# Shaping a minibinder against an HPt domain

The target is an HPt domain-containing protein from Lachnospiraceae, and the sequence used here may be just one domain of it.

Target sequence: MSMVDELKELGANVDEAMQRFMNNAALYEKMLKKLPNMMKGKQVMEAIETGNIDGAIEIAHTLKGVLGNLSITPLYEAYTDIVALLRQNDMEKAKSILENSFPVEEKVAACIEKYQ

Starting binder, 75 residues: PNSKFFRFILKRKLKQIEKLIDILIRMLPVSRKSSKDDSKDDDDDDEDVEDIIKELKRIRRMLRRLLRILDKEDD

Co-folded model of the target and the binder:
């Protein structure tokens, strides 16, 4: 089973990714291998809990963009909701979605790190 | 074939390429999380990436110029 096949089982939209990466699977995999260094869900939580909401939005919005570019759909959708909720000052619902995303975030990072 | 249709398809393909270049410019500088030893094949990653980023930015400027030209011809 390849890294991309495993990520597809975790919810990655590989067909969308191939359109973005012009059917260059090697390039997609190269960019995926950078993702674990960019996954900062716990730093978003820390920023929320310390009252640095602007910092939380900045980190979450960057993660949303990267996850969307790499077609990691479940995390992209979670961070989309997190950004919107933080902008509405609904910190408790944002934290709940963020906590619920941690297992998927960890599985995605662990999957990619196996193929480094 | 209809020239407006061809230009529409071309514009969409050029926009797709521009978006991919934006992705590459953003993500190529990011280091991979790796504990591998420092082989000499890996020692030049930062210098190669910097040159690639420069070329990607030049290509992006060219694509943006082409897209502006095509936008004017759609009028």
């Amino acid at each position: 089973m390849s890294m991309v096949d495993e990520l597809k089982e975790l919810g990655a939209n590989v067909d969308e990714a191939m359109q973005r990466f012009m059917n260059n699977a090697a390039l997609y995999e190269k960019m995926l291998k950078k993702l674990p260094n960019m996954m900062k869900g716990k730093q978003v939580m820390e920023a929320i809990e310390t009252g640095n909401i602007d910092g939380a939005i900045e980190i979450a919005h960057t993660l949303k963009g990267v996850l969307g570019n790499l077609s990691i759909t479940p995390l992209y959708e979670a961070y989309t909701d997190i950004v919107a909720l933080l902008r509405q000052n609904d910190m408790e619902k944002a934290k709940s979605i963020l906590e619920n995303s941690f297992p998927v975030e960890e599985k995605v990072a662990a999957c990619i790190e196996k193929y480094q | 074939p209809n020239s407006k249709f061809f230009r529409f398809i071309l514009k969409r393909k050029l926009k797709q390429i521009e978006k991919l270049i934006d992705i590459l410019i953003r993500m190529l500088p990011v280091s991979r999380k790796s504990s591998k030893d420092d082989s000499k094949d890996d020692d030049d990653d930062d210098e190669d990436v910097e040159d690639i980023i420069k070329e990607l930015k030049r290509i992006r400027r060219m694509l943006r110029r082409l897209l502006r030209i095509l936008d004017k011809e759609d009028d």

The target's site is mostly helical. It combines the nonpolar F21, L27, M31, M38, V66 and L70, and M22 on a loop, with polar residues such as R20, K30, K34, N37 and N69. The starting binder meets it with its first helix.

All structures and binding effects here come from computation, not measurement. Each step mutates the best design so far, called the reference, and is judged against it.

## Step 1: I to R at position 17, R to K at position 26

Binder I17 rests on target M22, while binder R26 grazes target G65, V66 and N69. The modelled interface after these mutations is plausibly less stable, and they are dropped. No reliable pose emerges. Arginine may be a poor partner for methionine, though the lysine could also contribute.

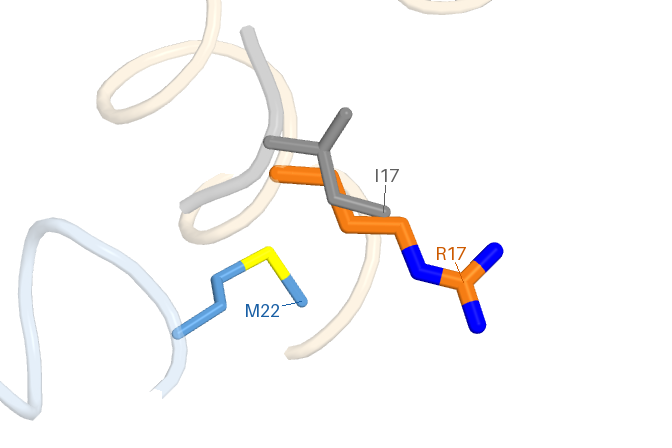
I to R at position 17, overlaid on the reference pose near target M22, with the old side chain gray, the new one orange and target residues blue. Here and below, any dashes link polar atoms that lie close in one sampled model; a bond that most other predictions lack is treated as absent in the text.

## Step 2: I to W at position 23, R to L at position 26

Binder I23 lies against target F21 and N69, and binder R26 sits at the contact's edge. Think of this pair as a predicted downgrade to binding, so the reference stays. The variant's placement is uncertain. Tryptophan's large rings may not fit the space that isoleucine fills.

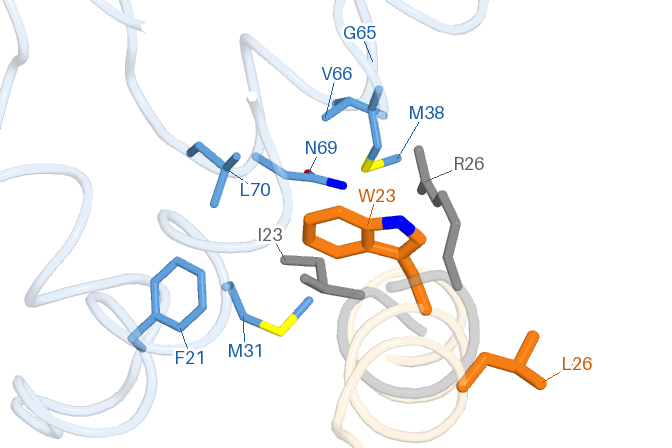
I to W at position 23 and R to L at position 26, with target residues including F21, V66 and N69.

## Step 3: L to F at position 20, V to K at position 30

Binder L20 nestles among target F21, M22 and L27. Binder V30 touches target K34 and M38, and its backbone hydrogen-bonds to K34. Upon mutation, the complex is predicted to form less readily, and neither change is kept. Without a dependable pose, two explanations remain open: a rigid ring may fit worse than leucine, or the new lysine may repel target K34.

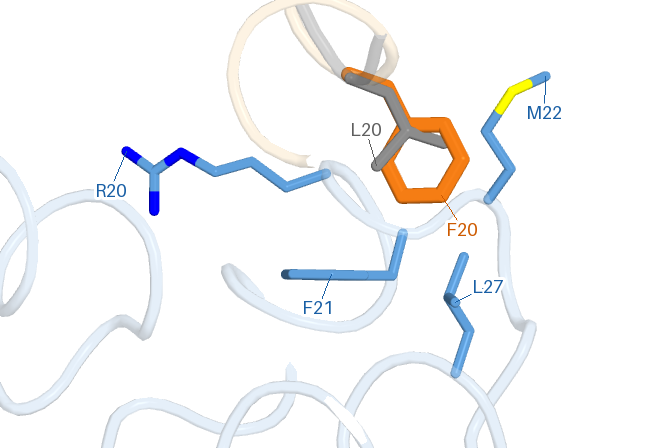
L to F at position 20, overlaid on the reference pose beside target R20, F21, M22 and L27.

## Step 4: I to R at position 23, L to K at position 28

Binder I23 contacts target F21 and N69. Binder L28 leans on target M31 and makes a backbone hydrogen bond to target K34. With these mutations, the binder is expected to bind less tightly, and the starting design remains the reference. The model finds no convincing arrangement, perhaps because two nonpolar contacts give way to positive charges facing a site already rich in them.

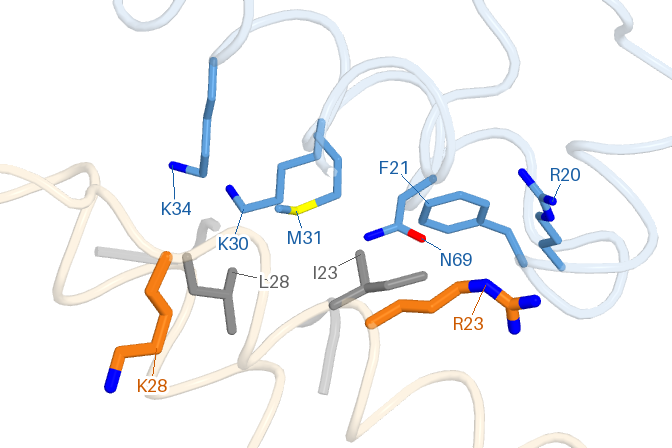
I to R at position 23 and L to K at position 28, with target residues including R20, F21, M31 and K34.

## Step 5: K to L at position 13, M to L at position 27

Binder K13 has no consistent contact, whereas binder M27 reaches target M31, K34, V66 and L70. The predicted outcome for engagement of the target is an improvement, and this variant becomes the reference.

Binder L13 only brushes target M22, and binder L27 keeps target M31, V66 and L70. The pose shifts: binder L28 and V30 lose their backbone bonds to target K34, while binder D46 and D48 gain salt bridges to target K34 and K30, respectively. These may outweigh a new approach of like charges, binder K19 and target R20. Neither mutation can be credited alone.

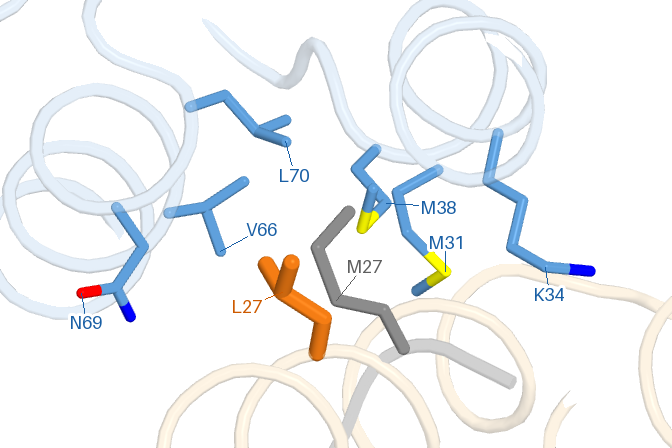
M to L at position 27, with target residues including M31, K34, V66 and L70.

## Step 6: L to E at position 24, R to N at position 26

Binder L24 sits on target L27 and M31, and binder R26 now just skims target N69. The modelled interface after this pair is plausibly far less stable, so the step 5 reference stands. No trustworthy pose results. A likely cost is burying glutamate, which sheds its surrounding water with no positive partner in this nonpolar patch.

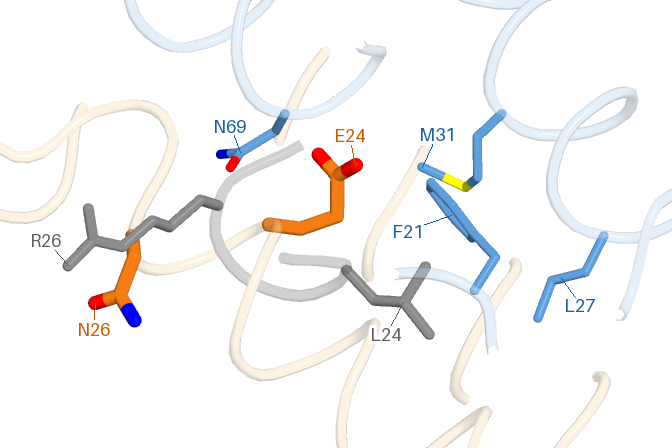
L to E at position 24 and R to N at position 26, with target F21, L27, M31 and N69.

## Step 7: L to Y at position 20, R to E at position 26

Binder L20 still contacts target F21, M22 and L27, with binder R26 lightly touching target N69. Think of these mutations as a large predicted downgrade, and both are discarded. The binder cannot be placed reliably. Like phenylalanine before it, tyrosine may be the wrong shape here, although the charge reversal at position 26 clouds that reading.

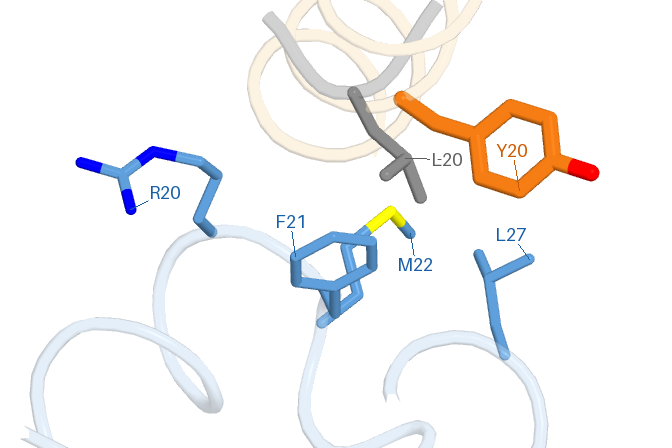
L to Y at position 20, overlaid on the reference pose beside target R20, F21, M22 and L27.

## Step 8: D to N at position 38, R to E at position 58

Binder D38 lies in a loop and binder R58 in the second helix, neither in regular contact with the target. Upon mutation, the complex is predicted to form about as readily, and the reference is retained. The new side chains also stay clear of the target, which probably explains why altering their charges matters so little.

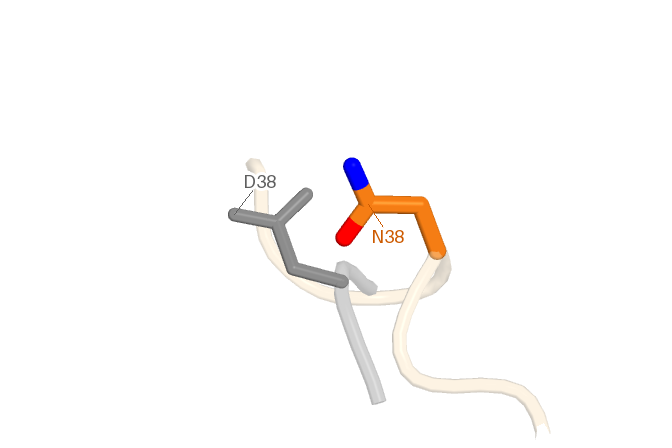
D to N at position 38, with the reference overlaid on the new pose and no target residue near enough to draw.

## Step 9: R to F at position 26, L to M at position 27

Binder R26 hardly reaches target N69, while binder L27 presses on target M31, V66 and L70. With this pair, the binder is expected to bind more tightly, and both mutations carry forward.

Binder F26 lies against target T62, G65 and V66. Glycine has no side chain, so it plausibly leaves room for a flat ring against the helix. Binder M27 keeps target M31 and L70 but loses V66. Binder S34 gains contact with target N37, and binder K19 no longer crowds target R20. The ring is an appealing explanation, but it is not tested alone.

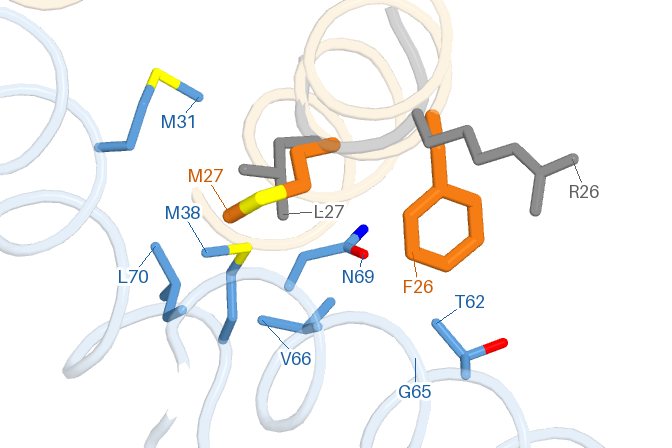
R to F at position 26 and L to M at position 27, with target residues including M31, T62, G65, V66 and L70.

## Step 10: L to M at position 24, S to G at position 34

Binder L24 covers target L27 and M31. Binder S34 touches target N37 and M38 and hydrogen-bonds to the N37 backbone. The predicted outcome for engagement is a large loss, leaving the step 9 reference in place. No pose is dependable. Glycine may loosen the end of the binder's helix, and flexible methionine may pack less snugly than leucine.

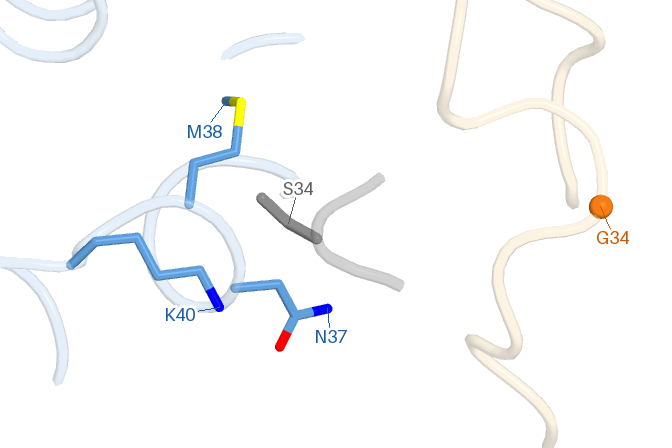
S to G at position 34, overlaid on the reference pose near target N37, M38 and K40.

## Step 11: Q to F at position 16, I to F at position 23

Binder Q16 rests on target M22, and binder I23 now lies against target R20 and N69. The modelled interface after these mutations is plausibly much less stable, and they are set aside. The model settles on no clear pose. Two added rings may crowd the helix away from the target.

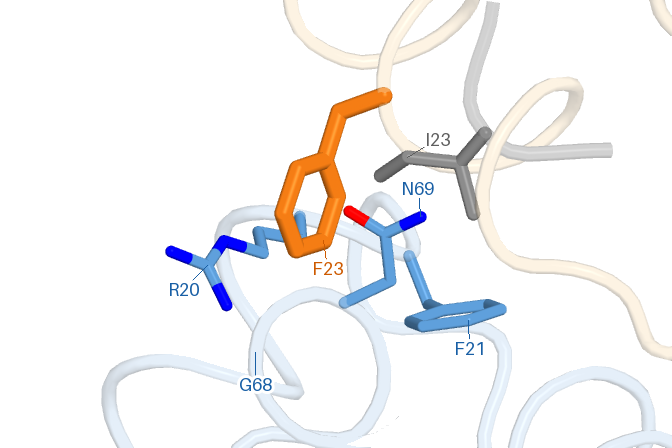
I to F at position 23, overlaid on the reference pose beside target R20, F21, G68 and N69.

## Step 12: I to E at position 23, S to P at position 34

Binder I23 contacts target R20 and N69, while binder S34 engages target N37 and M38. Think of this pair as a major predicted downgrade, so the reference holds.

Binder E23 keeps both contacts and adds a salt bridge to target R20, and binder M27 gains target N69. Binder P34, however, has no lasting contact. Proline may disrupt the helix end, or the salt bridge may not repay partly burying a charge. An attractive new contact does not guarantee a better design.

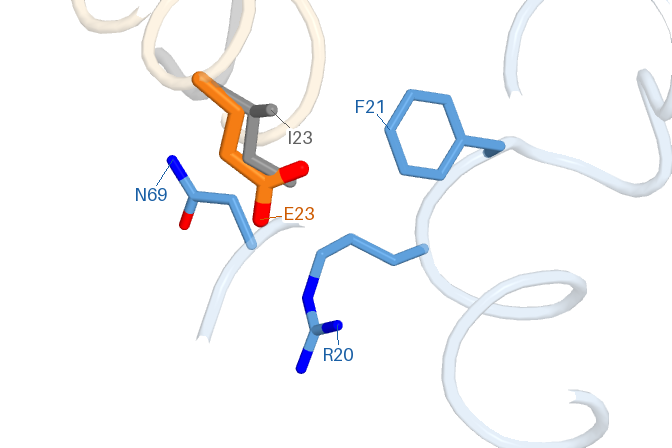
I to E at position 23, with target R20, F21 and N69.

## Step 13: L to T at position 20, R to K at position 61

Binder L20 fills the space by target F21, M22 and L27, whereas binder R61 makes no steady contact. Upon mutation, the complex is predicted to form far less readily, and the pair is dropped. Its pose is unresolved. Threonine is the likelier cause, being shorter, more polar and less suited to helices than leucine.

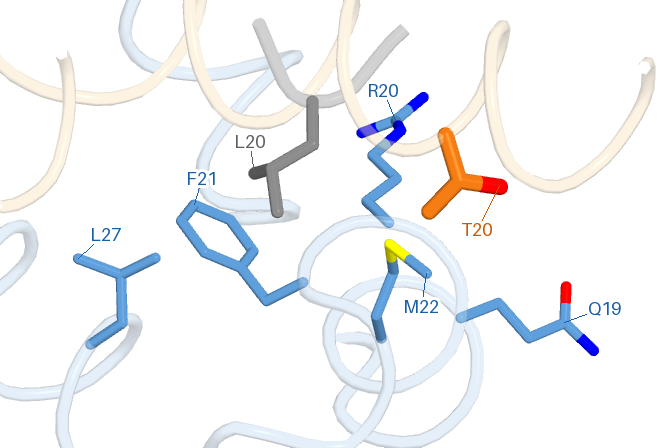
L to T at position 20, overlaid on the reference pose near target residues including F21, M22 and L27.

## Step 14: L to K at position 20, I to F at position 52

Binder L20 and binder I52, from the second helix, both touch target L27, with L20 also meeting F21 and M22. With these mutations, the binder is expected to bind much less tightly, and the reference is unchanged. No credible pose appears. Lysine would bring charge into a nonpolar cluster, and phenylalanine may crowd it.

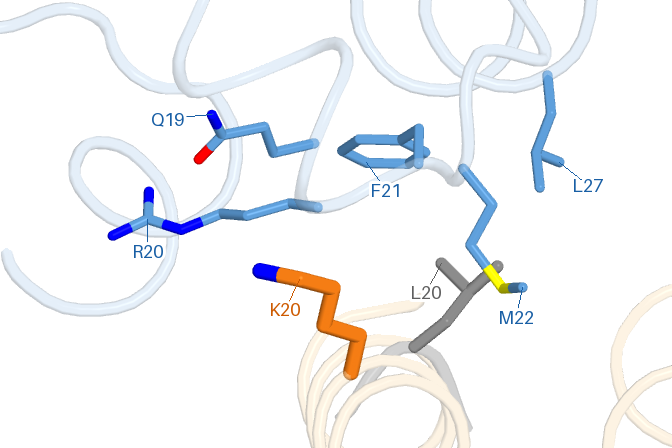
L to K at position 20, overlaid on the reference pose near target residues including F21, M22 and L27.

## Step 15: S to W at position 31, S to Q at position 35

Binder S31 sits against target K34, and binder S35, in the loop, has no persistent contact. The predicted outcome for engagement is a substantial loss, so neither mutation is kept. The placement is unreliable, possibly because tryptophan needs far more room than serine occupies.

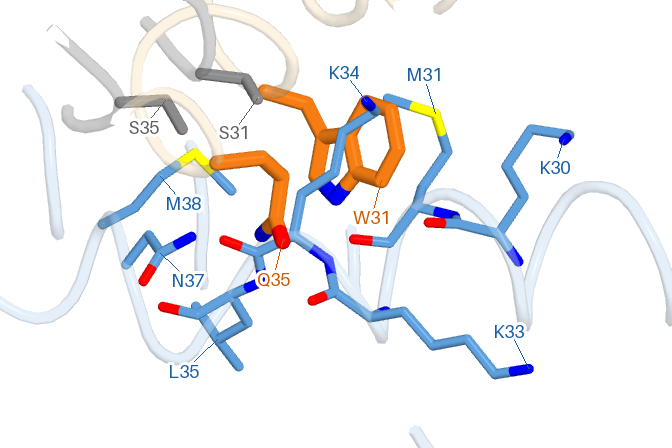
S to W at position 31 and S to Q at position 35, overlaid on the reference pose near target residues including M31, K34 and M38.

## Step 16: I to L at position 23, L to I at position 24

Binder I23 meets target R20 and N69, and binder L24 meets target L27 and M31. The modelled interface after this exchange is plausibly far less stable, and the step 9 design stays the reference. There is no firm pose, so contacts cannot explain the drop. The two residues differ only in branching, which suggests that shape matters at one or both positions.

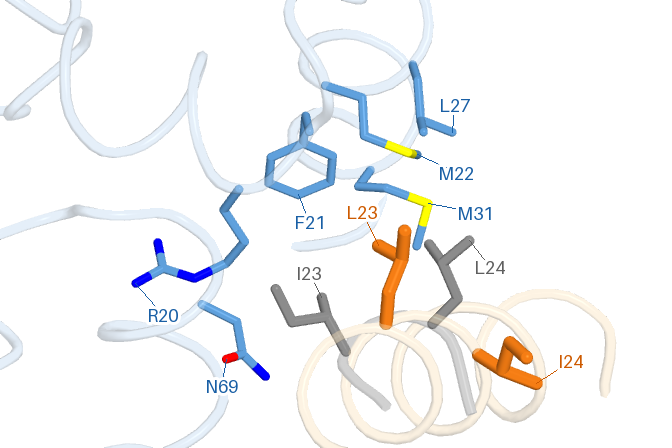
I to L at position 23 and L to I at position 24, with target residues including R20, L27, M31 and N69.

## Step 17: M to L at position 27, S to A at position 34

Binder M27 contacts target M31 and L70. Binder S34 touches target N37 and M38 and hydrogen-bonds to the N37 backbone. Think of this pair as a predicted upgrade to binding, and it becomes the reference.

Binder L27 adds target V66 and N69, and binder V30 also gains V66. Binder A34 gives up the hydrogen bond but keeps both neighbours. Broader packing and alanine's preference for helices may both help. Swaps in either direction at position 27 accompany gains, so leucine's own share is uncertain.

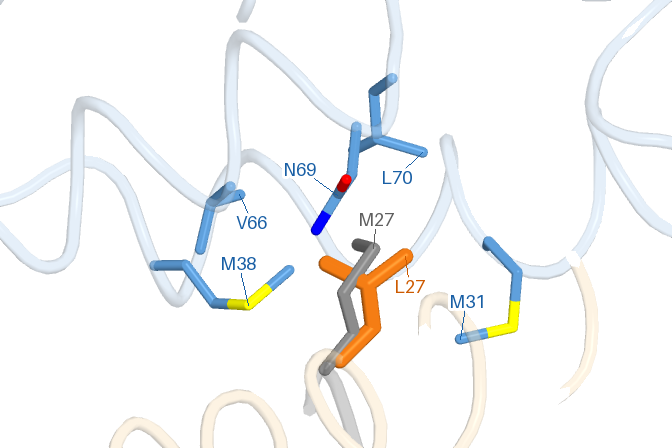
M to L at position 27, with target M31, M38, V66, N69 and L70.

## The resulting design

The step 17 design is the best overall, predicted to bind far better than the start and with a confidently modelled interface. Its net mutations are K to L at position 13, R to F at position 26, M to L at position 27 and S to A at position 34.

Final sequence: PNSKFFRFILKRLLKQIEKLIDILIFLLPVSRKASKDDSKDDDDDDEDVEDIIKELKRIRRMLRRLLRILDKEDD

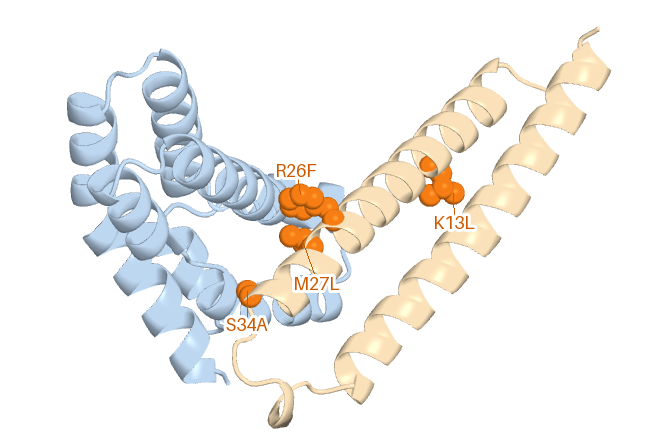
The whole final complex, with the target pale blue, the binder pale orange and the side chains that differ from the start as orange spheres.

## What this target wants from a binder

The predictions favor a helix with a closely fitted nonpolar face. Binder I17 meets target M22, binder L20 meets target F21, M22 and L27, binder I23 meets target R20, F21 and N69, and binder L24 meets target L27 and M31. Every variant altering these positions fares worse, though always with a second mutation present.

Further along the binder, they favor phenylalanine at position 26 over target G65 and V66, leucine or methionine at 27 against target M31 and L70, and valine at 30 by target M38, T62 and V66. Small residues suit positions 31 and 34, near target K34, N37 and M38. From the second helix, binder V49 and I52 extend the nonpolar contact, while binder D45 and D46 pair with target K30 and K34, respectively.

The predictions argue against charges on the nonpolar face, bulky rings at binder positions 20, 23 and 31, and glycine or proline at 34. Even conservative swaps at 23 and 24 deserve caution.